Target, Nse1 (non-structural maintenance of chromosomes element 1) from Schizosaccharomyces pombe: MEKERQDGLSDKHKFILQYIMCRTAGVDNEQVRELVQEQYGETATVEDVINELNNSLHNFDFKIKRVQDQLDGRLTLHFQNLSGDPVSQMATPYPPVQIELMRKIIEWIMKCDDYQYSLTTLQIQKLSRKEMGLAPSVIESHLHTFERDGWLRQREGIWTFTNHALAELDAYLHNEYESNLYECNACREIVIAGYVCDCGYCLHVYCCKHLAHVNCINCNTPWANATVIGRW

Starting antibody Fv: VH: QVQLQQSGPRLVRPSQTLSLTCAISGYSVSDDSVAWSWIRQSPSRGLEWLGRTYYRSKWYDDYAVSVKSRITVNPDTSRNQFTLQLNSVTPEDTALYYCARDQGIAAAFEYYFDYWGQGTLVTVSS VL: QSALTQPASVSGSPGQSITISCTGTSSDVGGYNFVSWYQQHPDKAPKVLLYEVSNRPSGVSSRFSGSKSGNTASLTISGLQAEDQADYHCSSYTTSSTYVFGGGTKLTVL

Modelled complex:
């Protein structure tokens, strides 16, 4: 929408929007809360400001989404484009070979054996050599680019999606990988770090801890016996 | 800001279907951060949650056990609204009906209703 | 399925503090910390005062506070004012993924 409110409120909203847009990997909710309080006063809330921004963004197929970390529940805000092909939009600045590698990494993560939803650097190097003919040093360069740009994260050489990537890829993952996908029964978001009971009931690590369930509410089997999703 | 405006008939005959509409302004019904609930109030039962609908990559519904066999809550994204349909009503369904925005699927597990419609008193009688 | 139990009425004088109880079961109030409180004036829709036992949404006075012990949650209103005269409802999310409400409490400011 091109029309804006004429008062200073419109300028303050633009400032908050630009702050969030410039941080493509997401921005901590508490940092935005502090900024909102500085711009609007101590009684202003992130929720109200984000709602007002989203009302304006709706007409352009954009939104700001609050995303909860699957492990620790920390909230981040992410600017999303709701139109078009998410993978092509993620990878617009990349050469064709990097776009194809991103599509393959998504496939390899989603089709991991043993509920891992993550790959080691070595696994990515071996798969990319086998399926794309790429040298290991080229893969390391591309992985660091994807990490720098906020699409992948790693811990000790174990690579998976960032919260930003999960938010952007949500529709794509549901459309292309429905049979490989687990959703949290508490919040309905995709699970790459959590637990799945033998009955199929599934929770994020944080959701399971926050709900304080000892046993699965669907079948009463202890969560201690559940299959672990992801490597965390 | 966010407003919920209700509409629908105020008198329904027994055995018929009660249908109410909640129009939303200032927020998208398909936003994936909230749910949309129907709640009713009567002198004999107080406030009673009936059910909700919400979007998370697809549409989900949750219904109270007491009405599960008779209730449907539907979104209408083209009109930015959601509806309550309660089949086979009896005089015991006479109540003041509210729609509400439901934070129960928000990140942070906030399970409360922050915006309410104005209420629609529905009388079920012959 | 369980209804939450509230006193039918409470009263207080301006400036005093009052407490309204909400008792449930291990399947709702006792099982989770997902208790919320609503204020309802005559002919008006309910307005949320507290969620997650004790958290105040933006715009709610700090005179409203909440706590929970076991299966009982409490709403405390300090510095009672004439405009606090209203009905007060508690609600809890349940282990069956539904909401339940209390019967409501009429607060009279004397």

Binder residues are marked HC (heavy chain) or LC (light chain) and numbered sequentially along each chain; unmarked residues belong to the target. All structures and binding effects here are computed, not measured.

The site mixes charges. HC CDR1 meets polar N51 and N55 and basic K63, while HC CDR2 faces R188 amid acidic D170, E183 and E189. HC CDR3 reaches Q68 and joins LC CDR1 around H210 and L211.

## Mutant 1

The substitutions are HC G to H at position 26, S to K at 57 and A to T at 107, with LC Y to H at 32. Originally, the HC G26 backbone hydrogen-bonds to N55, HC S57 to D170 and H174, and LC Y32 to H213; HC A107 grazes Q68 and L75.

Carrying these, the binder forms a predicted interaction that roughly matches that of the start, which remains the working design. HC K57 pairs with D170 and E189, but the pose shifts and hydrogen bonds to H213 and E183 disappear. Gains and losses may cancel.

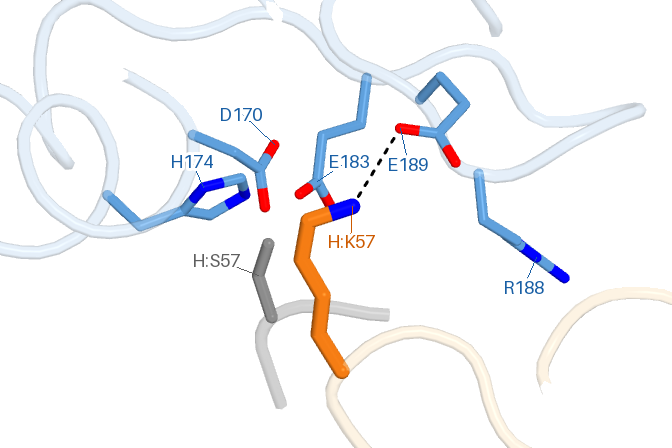
HC S to K at position 57, with the old side chain gray, the new orange, and target D170, H174 and E189 blue. Only one of the repeated predictions is pictured each time, with dashes for its possible hydrogen bonds; the discussion ignores those that don't recur across predictions.

## Mutant 2

HC D to Q at position 32 and R to D at 56 replace the salt-bridge partners of K63 and E189. LC S to T at 58 alters a residue bonded to the T43 backbone.

Here, predicted binding deteriorates sharply, and the set is dropped. No reliable pose emerges, but losing both salt bridges and placing an acid near E189 are plausible causes.

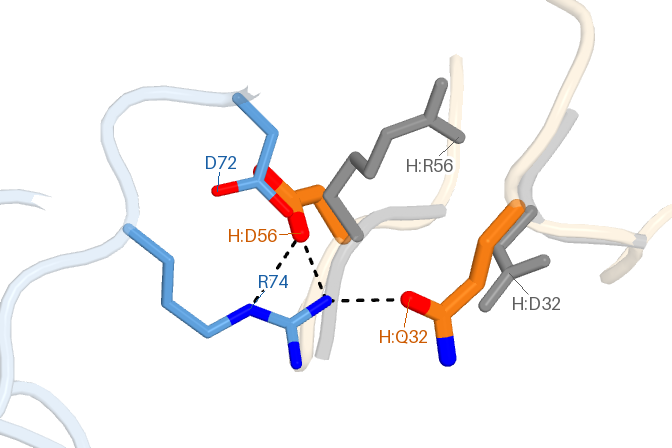
HC R to D at position 56 and D to Q at 32, with D72 and R74, the old binder overlaid on the new pose.

## Mutant 3

This mutant combines HC Y to D at position 27, S to D at 33 and E to L at 110 with LC E to K at 52. HC Y27 rests on N51, HC S33 grazes K63, HC E110 lies near E47, and LC E52 has no steady partner.

The predicted affinity exceeds that of the start, making this the working design. HC D33 pairs with K63 and K65, and HC L110 lies against E47. Added attraction and relieved repulsion may both contribute.

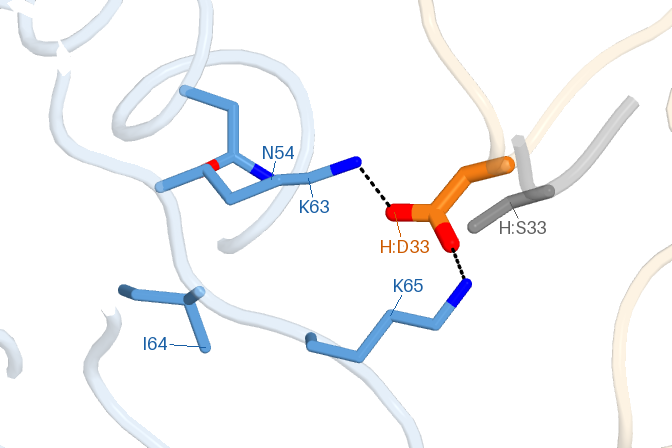
HC S to D at position 33, with K63 and K65.

## Mutant 4

The HC receives D to E at position 32, Y to E at 54, R to D at 56, S to H at 57 and Y to V at 111. Beforehand, HC D32 pairs with K63 and K65, HC Y54 and HC R56 lean on R188, and HC S57 bonds to D170 and H174. HC Y111 makes no lasting contact.

With these substitutions, the modelled interaction is far weaker, so the working design stands. The pose is too uncertain to interpret, although extra acids probably suit the carboxylates around R188 poorly.

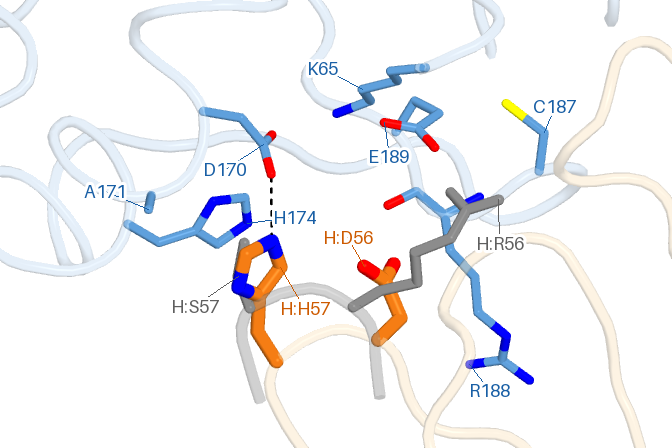
HC S to H at position 57 and R to D at 56, with D170, H174, R188 and E189.

## Mutant 5

HC D to Y at position 31, R to K at 56 and Y to W at 60 accompany LC Y to I at framework position 51. HC D31 pairs with K63, HC R56 touches R188, HC Y60 bonds to E183, and LC Y51 brushes T45 and E47.

Predicted binding holds steady, and nothing is kept. HC Y31 trades a salt bridge for contact with N54 and H58, HC K56 pairs with E189, and HC W60 covers E183 and R188 without the hydrogen bond. These exchanges appear to balance.

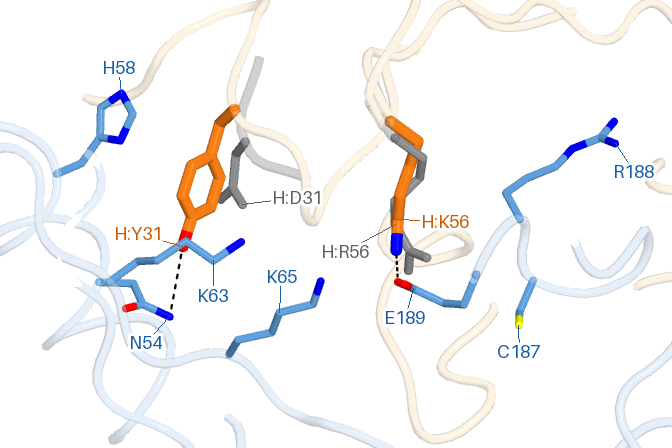
HC D to Y at position 31 and R to K at 56, with N54, H58, K63 and E189.

## Mutant 6

The substitutions are HC S to R at position 28, D to S at 33, V to Y at 34 and S to R at 57, plus LC K to E at 52. HC S28 grazes H58, HC D33 pairs with K63 and K65, and HC S57 bonds to D170 and H174. The others lack steady partners.

The computed affinity exceeds that of the working design, which this mutant replaces. HC R28 lies against H58, and HC R57 pairs with D170, E183 and E189. Either arginine might help offset the salt bridges lost at K63 and K65.

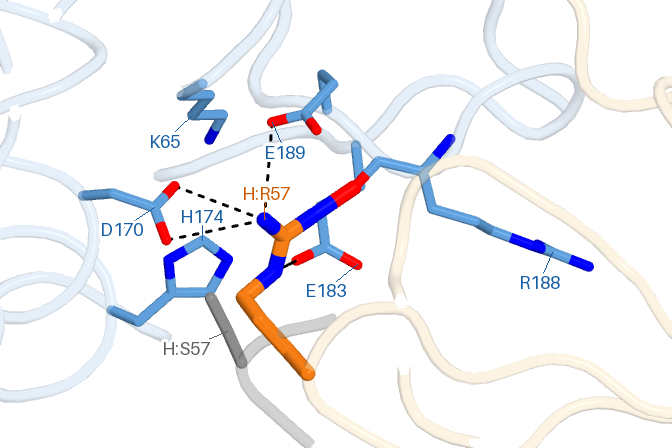
HC S to R at position 57, with D170, H174, E183 and E189.

## Mutant 7

HC R to S at position 57 removes the arginine from that acidic cluster, while HC A to T at 106 changes a residue without stable contacts.

The binder's predicted interaction about matches that of the working design, which is retained. HC S57 still bonds to D170 and touches H174; HC T106 finds no partner. The arginine's salt bridges thus seem to add little, perhaps because desolvation and nearby K65 offset them.

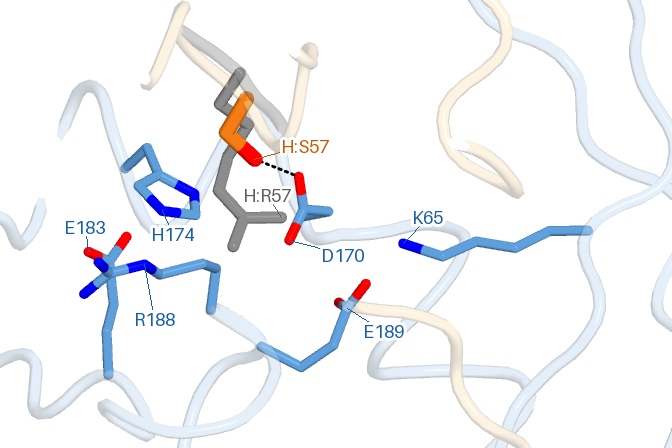
HC R to S at position 57, with K65, D170 and H174.

## Mutant 8

HC Q to R at position 103 and LC R to K at 56 replace residues with no consistent target contact.

Binding is expected to hold steady, and neither is adopted here. HC R103 pairs with E47, while LC F34 leaves H210. The new ion pair may only repay that loss.

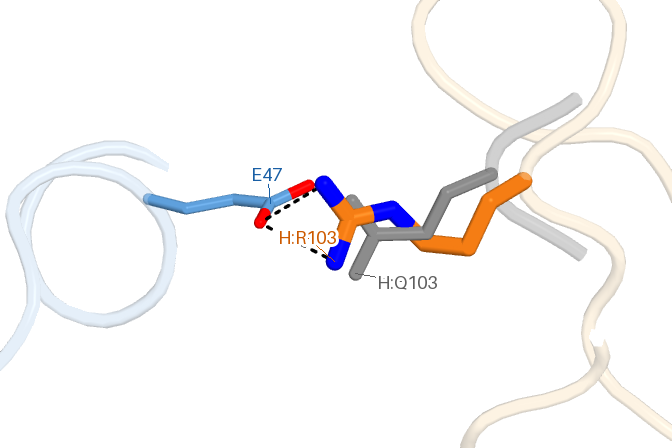
HC Q to R at position 103, with E47.

## Mutant 9

The HC takes S to E at position 33, A to V at 106 and A to G at 107. Of the old residues, only HC A107 reaches the target, brushing Q68.

The predicted affinity roughly equals that of the working design, which stays. HC E33 pairs with R66, and the other two make glancing contacts. Again a new salt bridge brings no evident gain, possibly because water competes for the charges.

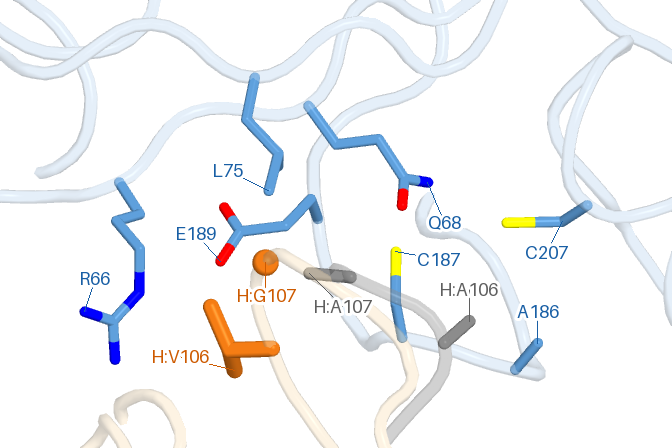
HC A to G at position 107 and A to V at 106, with Q68, L75 and C187.

## Mutant 10

HC R to S at position 28 removes the side chain lying on H58. HC D to N at 61 and A to D at 106 change residues without regular partners.

So altered, the binder forms a weaker predicted interaction and is set aside. HC D106 pairs with R66, but HC S28 loses touch with the target. The lost packing may be responsible, as may the cost of desolvating the aspartate.

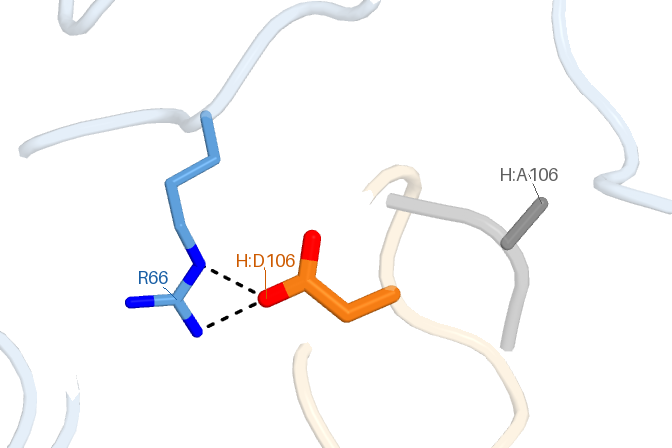
HC A to D at position 106, with R66, the old binder overlaid on the new pose.

## Mutant 11

HC D to S at position 31 and A to P at 107 join LC R to K at 56. HC D31 now only skims N51, HC A107 skims Q68, and LC R56 has no steady contact.

Predicted binding improves, and all three enter the working design. HC P107 nestles against R66 and L75, HC S31 and HC D27 hydrogen-bond to N51, and HC R28 bonds to N55. LC K56 remains unengaged. Proline may add nonpolar contact and stiffen the loop, though the polar network could matter as much.

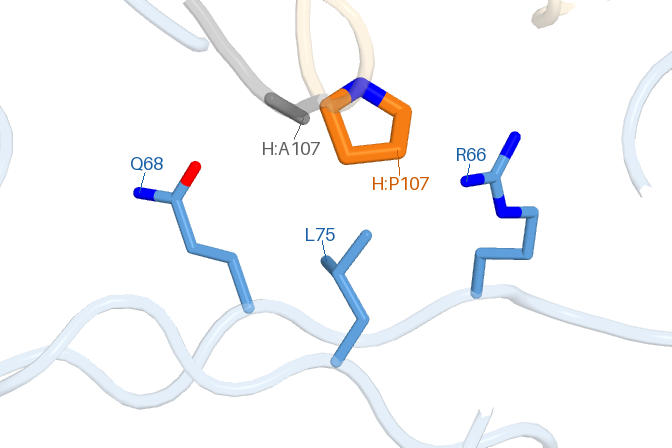
HC A to P at position 107, with R66, Q68 and L75.

## Mutant 12

The HC substitutions are S to E at position 33, Q to R at 103 and P to A at 107. HC S33 grazes N51, HC Q103 lacks a partner, and HC P107 sits on R66 and L75.

The computed affinity slightly trails that of the working design, which is kept. HC E33 and HC R103 form no salt bridges, and HC A107 merely brushes Q68 and L75. This fits a modest contribution from proline without isolating it.

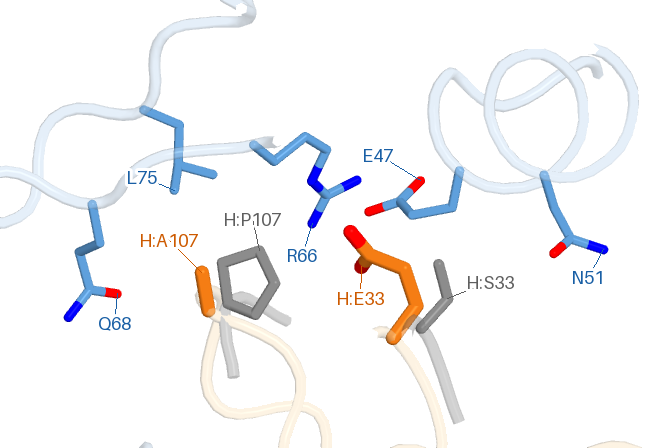
HC P to A at position 107 and S to E at 33, with N51, R66 and L75.

## Mutant 13

A single substitution, HC Y to D at position 54, replaces a tyrosine hydrogen-bonded to R188.

Predicted binding deteriorates slightly, so tyrosine stays. HC D54 and HC D62 both pair with R188, but that arginine now lies near the like-charged HC R52, and LC F34 leaves H210. These costs apparently outweigh the new attraction.

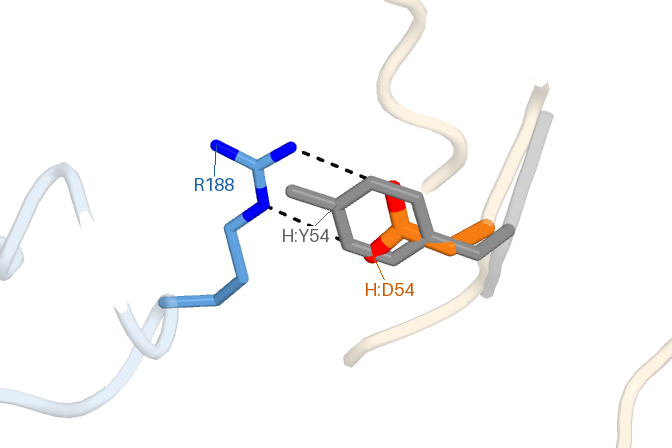
HC Y to D at position 54, with R188.

## Mutant 14

HC K to R at position 58 changes a residue without lasting contacts, and HC A to S at 108 one that grazes E47.

Carrying both, the binder forms a modelled interaction that about matches that of the working design, and neither is kept. HC R58 pairs with E183, but HC S108 makes only light contact and LC F34 again leaves H210, suggesting an even trade.

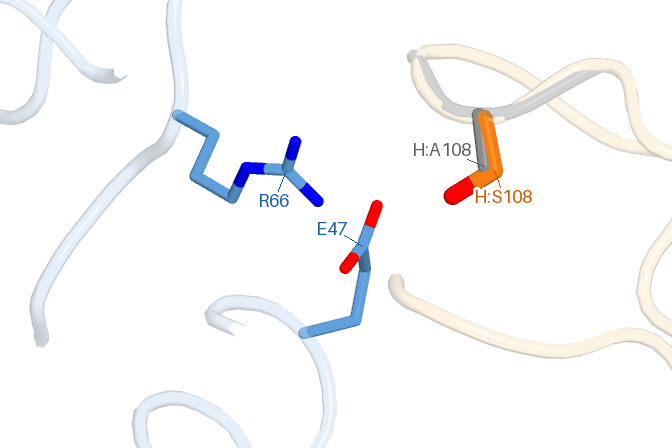
HC A to S at position 108, with E47 and R66.

## The resulting design

The best design overall is mutant 11: VH: QVQLQQSGPRLVRPSQTLSLTCAISGDRVSSDSYAWSWIRQSPSRGLEWLGRTYYRRKWYDDYAVSVKSRITVNPDTSRNQFTLQLNSVTPEDTALYYCARDQGIAPAFLYYFDYWGQGTLVTVSS VL: QSALTQPASVSGSPGQSITISCTGTSSDVGGYNFVSWYQQHPDKAPKVLLYEVSNKPSGVSSRFSGSKSGNTASLTISGLQAEDQADYHCSSYTTSSTYVFGGGTKLTVL

It differs from the start at HC D27, R28, S31, Y34, R57, P107 and L110, and at LC K56. Its predicted binding is far better, with moderate confidence in the modelled interface.

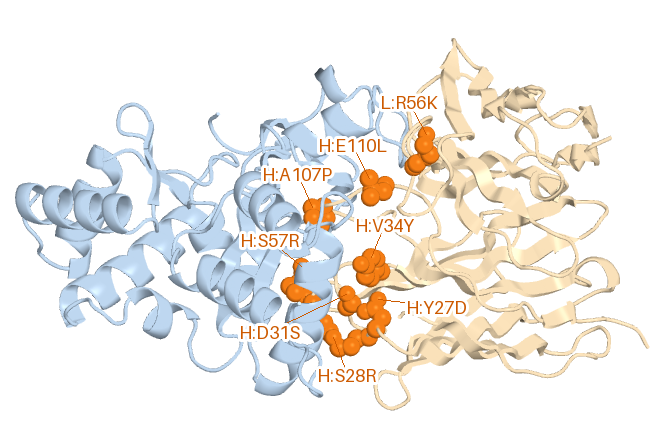
The final complex, with the target pale blue, the binder pale orange and side chains that differ from the start as orange spheres.

## What the target wants

The predictions favor short hydrogen-bonding side chains at HC 27 and 31 facing N51, arginine at HC 28 along N55 and H58, and aspartate at HC 32 opposite K63. They also favor proline at HC 107 against R66 and L75, and an uncharged residue at HC 110. Aromatics at HC 109, LC 32 and LC 34 cover H210 and L211. Around R188, the preferred arrangement has tyrosines at HC 54 and 60 and a basic residue at HC 56, while HC 57 accepts arginine or serine. Most of these preferences are inferred from contacts and grouped substitutions.

Acids at HC 54 and 56 are best avoided, and replacing HC D32 is risky: both large predicted losses combine its replacement with aspartate at HC 56. Extra salt bridges often bring no predicted gain, so they should not be bought at the expense of packing or hydrogen bonds.